# Fitting a helical minibinder to a DUF4864 protein

How does a small protein cover an oily patch while satisfying the charges and exposed backbone around it? That is the problem posed by this site on a DUF4864 domain-containing protein from a Paracoccaceae bacterium. Every structure and binding outcome here comes from a computational prediction, with nothing measured in the lab.

Target sequence: MKTIIFSLFLLIWPTASFASDTDTIEIQETISQQISSFQVDDFEKAFTFASPSIKSMFGNSKNFGKMVRRGFPMVWRTKGVTYLELSILNGDPVQRVMITDINAEIFILNYIMTKTDKGWKIRGVTIDERPST

Starting binder: PEEEERRLFRELVEQVLEFMRENGDEEAYEFLQELVERLMKKPNEDNFQFFLQLLERILEREEEEASQ

The target's patch includes I54, M57, F58, M67 and F72. Nearby lie its positively charged K62, K66, R70 and R123, and a strand carrying V125 to I127. The 68-residue binder meets this surface mainly with helices 2 and 3. Each variant is compared with the parent sequence, the best design up to that point.

## 1. I58D

Binder I58, in helix 3, rests against target R70. What does I58D do to predicted binding?

It weakens it sharply, and the binder can no longer be placed reliably. An aspartate beside an arginine might promise a salt bridge, but this position probably needs nonpolar bulk against the arginine's carbon chain.

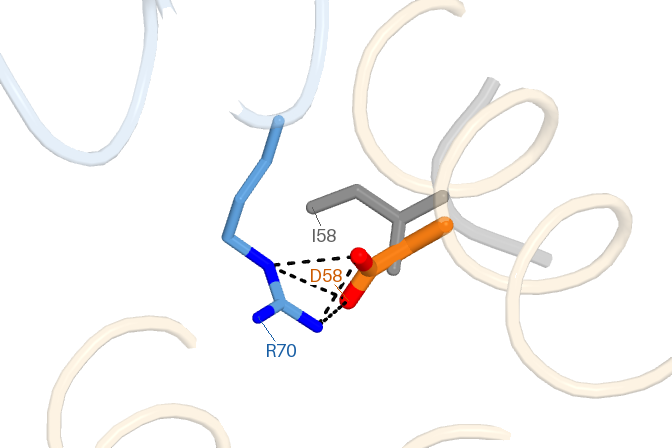
I58D beside target R70, with the old side chain gray, the new one orange and target residues blue. Throughout, dashed lines are the polar contacts of just the one model drawn; a bond that most other predictions lack is treated as absent in the text.

## 2. E34I+F50M+F51M

Binder E34, in helix 2, hydrogen-bonds to target N63. In helix 3, F50 covers target M57, F58, M67 and F72, while F51 touches M57. Keep or toss E34I+F50M+F51M?

Toss: predicted binding is far worse, with no trustworthy arrangement of the complex. Losing the broadly engaged F50 ring is a plausible cause, but the three changes cannot be separated.

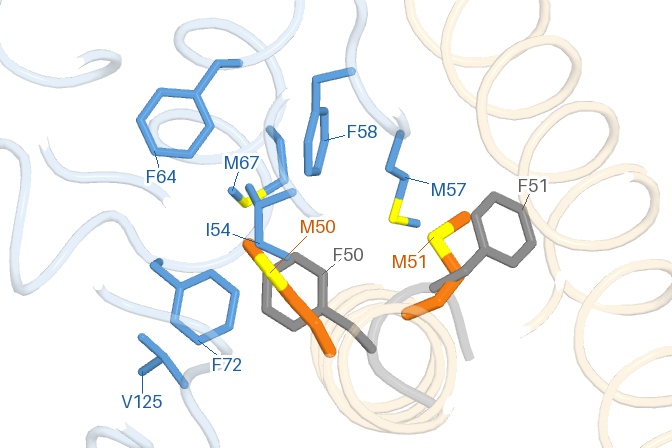
F50M+F51M, with target residues including M57, F58, M67 and F72.

## 3. N44L

Binder N44, in the loop before helix 3, only grazes target S53. Is binding impaired by N44L?

Yes, severely, in the prediction. The leucine finds no lasting partner. Binder N47 loses its hold on target S53 and M57, and binder D46 ends up near a like charge, target D92. Asparagine often caps the start of a helix, which leucine cannot do, so the damage may be indirect.

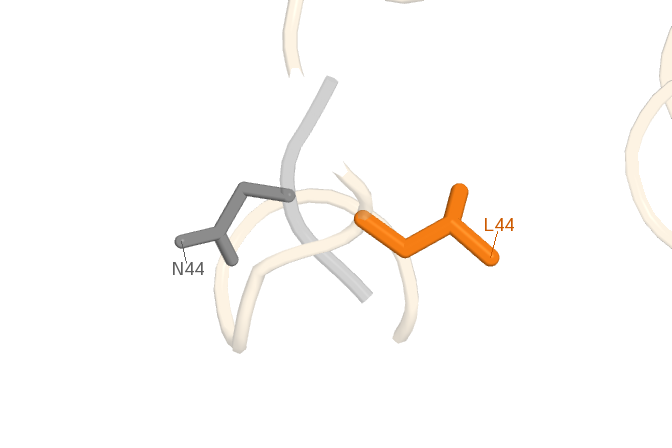
N44L, with the old binder laid onto the new pose and no target residue near enough to draw.

## 4. L35T+Q49R

Binder L35, in helix 2, leans on target F58, while Q49, in helix 3, has no consistent partner. What is the verdict on L35T+Q49R?

Beneficial to predicted binding, so this becomes the parent sequence. T35 touches both target M57 and F58, while R49 stays unengaged. Binder E27 gains a salt bridge to target R69, and binder F51 slips away from M57. The smaller threonine may let helix 2 settle differently, though neither change is tested alone.

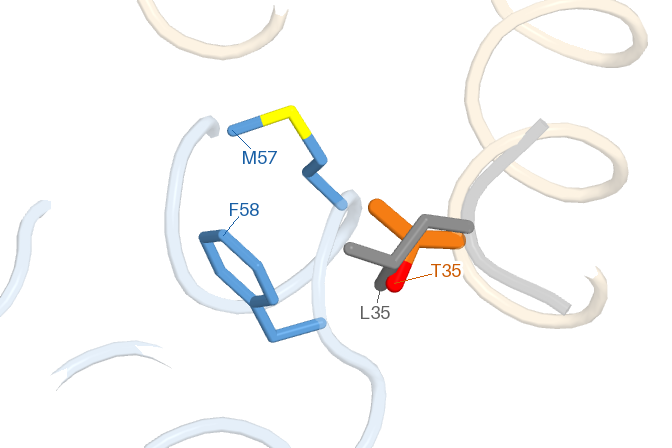
L35T beside target M57 and F58.

## 5. N47L

Binder N47, early in helix 3, lies against target S53 and M57 and hydrogen-bonds to the S53 backbone. Would you expect N47L to help the binder engage?

No, it should hinder engagement greatly, and no dependable pose emerges. Leucine is similar in size but its side chain cannot hydrogen-bond, which suggests that the amide helps position this end of the helix.

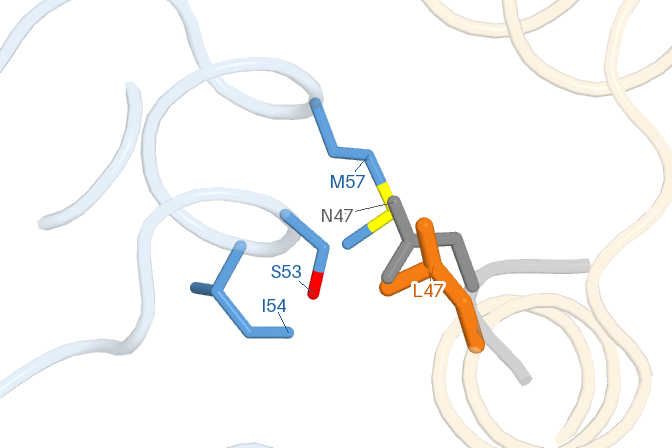
N47L with target S53, I54 and M57.

## 6. F51M

Binder F51 now only brushes target M57. What is the predicted consequence of F51M?

Improvement, and the change joins the parent sequence. M51 nestles against target M57 and F58, probably because a flexible chain fits where a rigid ring does not. The salt bridges shift too: binder E27 trades target R69 and R70 for K62 and K66, and binder D25 gains K66. In hindsight, E34I or F50M is the likelier problem in variant 2, although that parent differed.

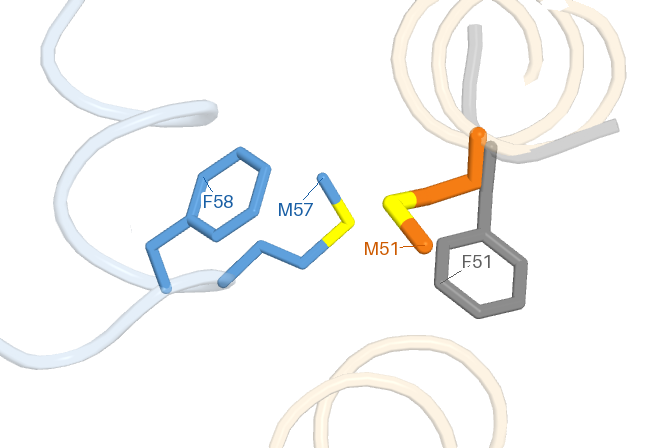
F51M beside target M57 and F58.

## 7. A28G+N44D+E62Y

Binder A28, in helix 2, touches target K66, N44 skims S53, and E62, in helix 3, forms a salt bridge with R70. What does A28G+N44D+E62Y do to binding?

Nothing notable is predicted, and the parent sequence stays. G28 and Y62 only graze target R70, but binder E27 regains its bridge there while losing the one to K62. The charged rim seems to accept alternative pairings. D44 still skims target S53 and, unlike leucine, could preserve a helix cap.

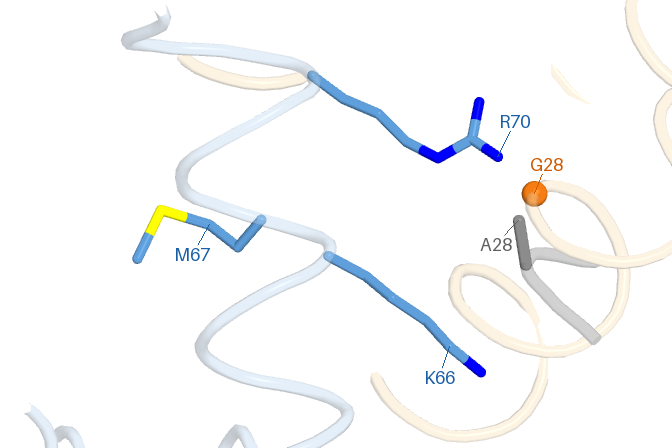
A28G with target K66, M67 and R70.

## 8. N47L

With M51 in place, binder N47 hydrogen-bonds to both the backbone and side chain of target S53, and still touches M57. Keep or toss N47L here?

Toss: predicted binding falls steeply, and the binder's placement is uncertain. The added nonpolar contact at binder position 51 apparently cannot replace these hydrogen bonds.

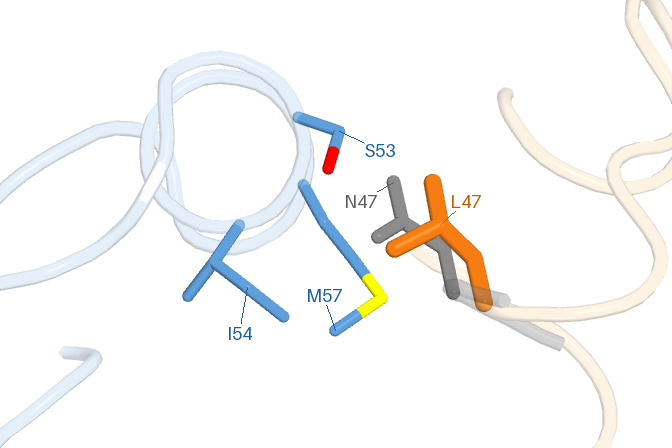
N47L near target S53, I54 and M57.

## 9. R6E+N47L+F50T

Binder R6, in helix 1, has no regular target contact. N47 bonds to target S53, and F50 sits against I54, F58 and F72. Is binding impaired by R6E+N47L+F50T?

Yes, heavily, by prediction, with no credible pose. N47L alone does comparable harm, so this says little about reversing the charge at position 6 or shrinking F50.

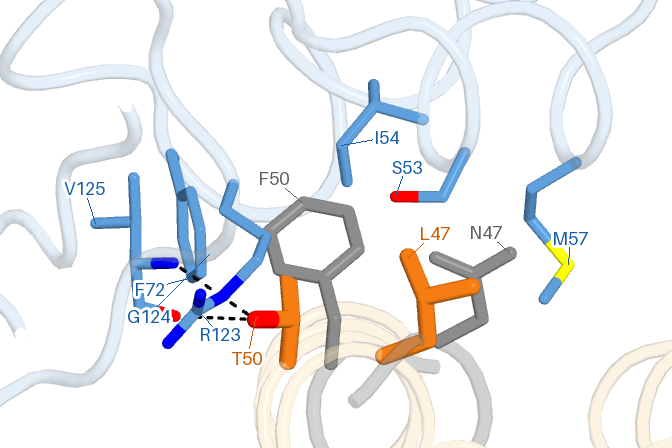
N47L+F50T, with target residues including S53, I54, M57 and F72.

## 10. E2D+L54M+E62Y

Binder E2, near the N-terminus, makes no stable target contact. L54, in helix 3, touches target F58, M67, G71 and F72, and E62 pairs with R70. What is the verdict on E2D+L54M+E62Y?

Beneficial in the prediction, and all three carry forward. M54 keeps target F58, M67 and F72 and reaches V68, while binder I58 takes over the contact with G71. D2 stays unengaged and Y62 hardly meets target R70. The longer, unbranched methionine probably fills the patch better, but no variant isolates it.

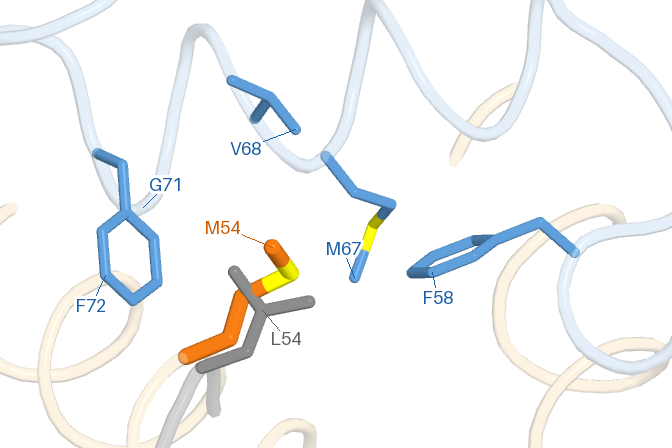
L54M among target F58, M67, V68, G71 and F72.

## 11. N44D+N47L

Binder N44 still lightly touches target S53, and N47 bonds to that residue's backbone. Would you expect N44D+N47L to help?

No, engagement should suffer badly. D44 gains a salt bridge to target R123, and L47 lies against S53, I54 and M57. However, the backbone hydrogen bond is gone and binder D46 nears target D92. The new contacts apparently cannot compensate.

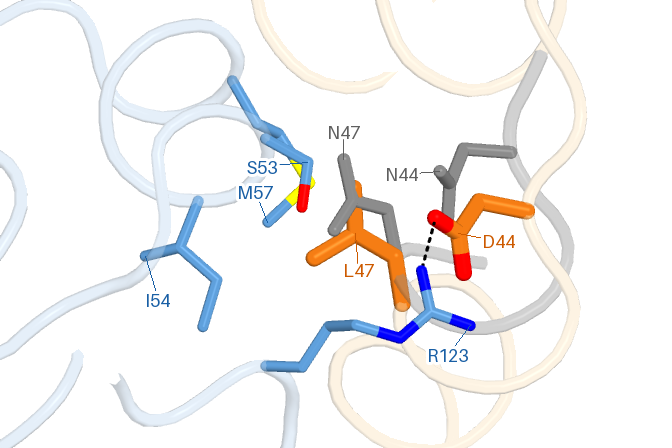
N44D+N47L with target S53, I54, M57 and R123.

## 12. Q53M

Binder Q53, midway along helix 3, rests on target T126 and hydrogen-bonds to the I127 backbone. Which word describes the predicted effect of Q53M?

Decline, though short of a collapse. M53 keeps the contact with target T126 but loses the hydrogen bond. The exposed strand backbone seems to prefer a polar partner.

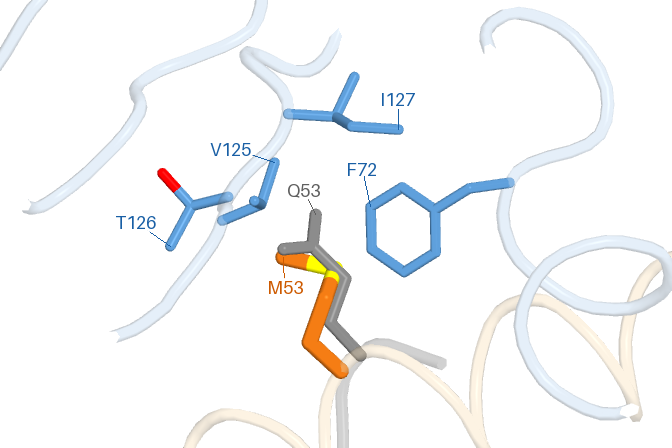
Q53M with target F72, V125, T126 and I127.

## 13. Q53M+M54I+R57S

Binder Q53 holds the target's strand, and M54 fills its nonpolar patch. R57, also in helix 3, touches target G71 and I127 and bonds to the G71 backbone. What does Q53M+M54I+R57S do to binding?

It weakens predicted binding drastically, leaving the pose unresolved. The drop exceeds that of Q53M alone, so the branched isoleucine, the much shorter serine, or both probably add to it.

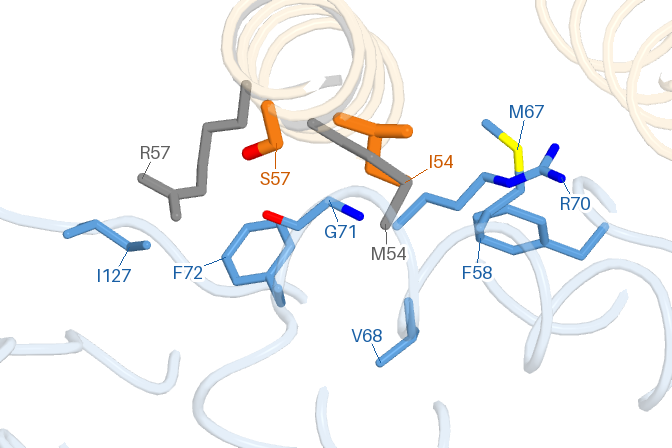
M54I+R57S laid onto the earlier design's pose, with target residues including M67, G71, F72 and I127.

## 14. N47L+F50S+Q53S

Binder N47 and Q53 bond to the backbone of target S53 and I127, respectively. Between them, F50 covers target I54, F58, F72 and V125. Keep or toss N47L+F50S+Q53S?

Toss: predicted binding is much poorer. The serine at binder position 53 retains the bond to target I127, and S50 finds the V125 backbone. But the ring's contacts vanish and L47 lacks the asparagine's bond. With N47L present, the serines' own effect is unclear.

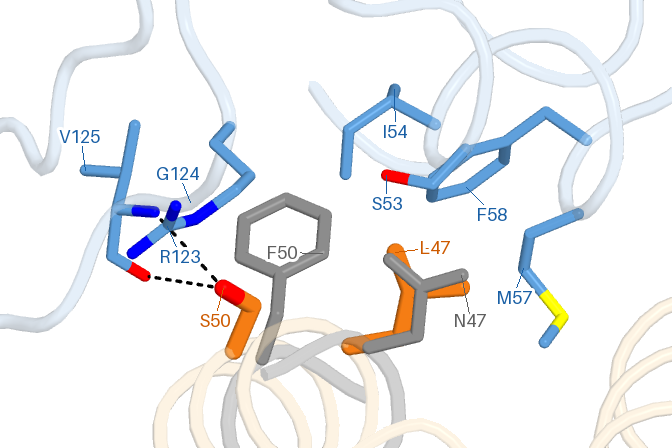
N47L+F50S, with target residues including S53, I54, F58 and V125.

## 15. N47T+M54F

Binder N47 bonds to target S53, while M54 reaches F58, M67, V68 and F72. Is binding impaired by N47T+M54F?

Yes, the predicted loss is large. T47 touches target S53 and M57 without making the hydrogen bond, and F54 meets only M67 and G71. Threonine may be too short and the ring too rigid, and either could explain the result.

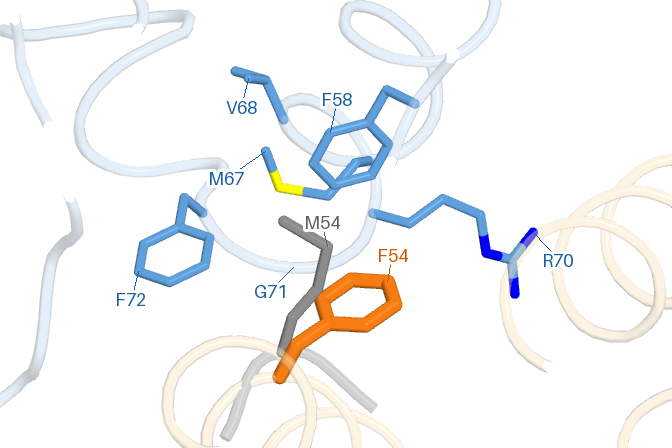
M54F with target F58, M67, V68, R70, G71 and F72.

## 16. L55I+I58L

Binder L55, in helix 3, just reaches target M67, and I58 lies against M67, R70 and G71. What is the verdict on L55I+I58L?

Strongly detrimental to predicted binding. Both positions lose target M67, and binder M54 loses V68. These swaps only move a branch point, so shape may matter closely here, though the modest contact losses do not fully explain the drop.

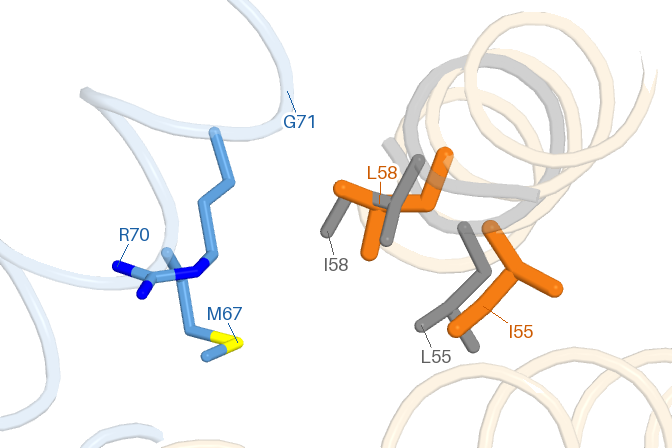
L55I+I58L with target M67, R70 and G71.

## 17. N47L

In the parent carrying M54, binder N47 still touches target M57 and bonds to the S53 backbone. Would you expect N47L by itself to help now?

No, it should hinder engagement severely. L47 touches target S53, I54 and M57, but the hydrogen bond disappears and binder M54 loses V68. Extra nonpolar contact again seems a poor exchange for a directional bond.

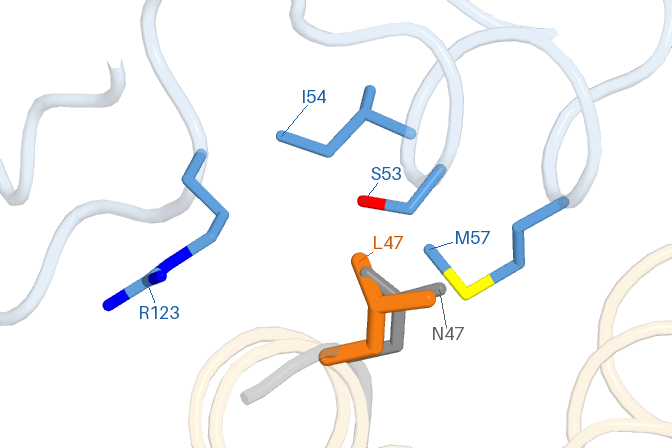
N47L with target S53, I54, M57 and R123.

## What this target wants from a binder

The best design is variant 10, which carries E2D+L35T+Q49R+F51M+L54M+E62Y. Its predicted binding is far better than that of the starting binder, and its interface is modelled with confidence.

Final binder: PDEEERRLFRELVEQVLEFMRENGDEEAYEFLQETVERLMKKPNEDNFRFMLQMLERILERYEEEASQ

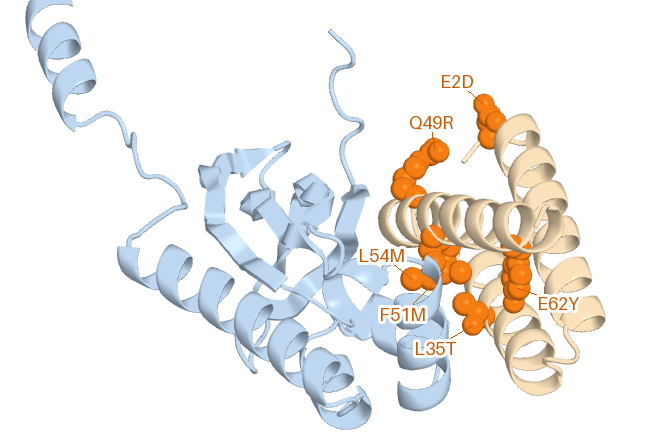
The final complex, with the target pale blue, the binder pale orange and side chains that differ from the start as orange spheres.

The predictions favor a closely fitted nonpolar center, supplied by binder F50, M51, M54 and I58, with T35 and L39 alongside target M57. Methionine suits position 51 and probably 54. Avoid aspartate at 58, and be wary of isoleucine or phenylalanine at 54 and of swapping the branched residues at 55 and 58, although those changes appear only in combinations.

Around that center, they favor polar side chains that reach the target's backbone. Binder N47 bonding to target S53 is the clearest case, with leucine predicted to do serious harm in every setting tried. Binder Q53 bonding to target I127 is also preferred to methionine. Binder R38, R57 and R61 make further backbone bonds, though none is tested alone.

At the rim, the favored design pairs binder D25, E27 and D46 with target K62, K66, R70 and R123, and the exact pairings appear adjustable. Finally, keep asparagine or perhaps aspartate at binder position 44, and avoid leucine there: even a residue that hardly meets the target may hold its neighbors in place.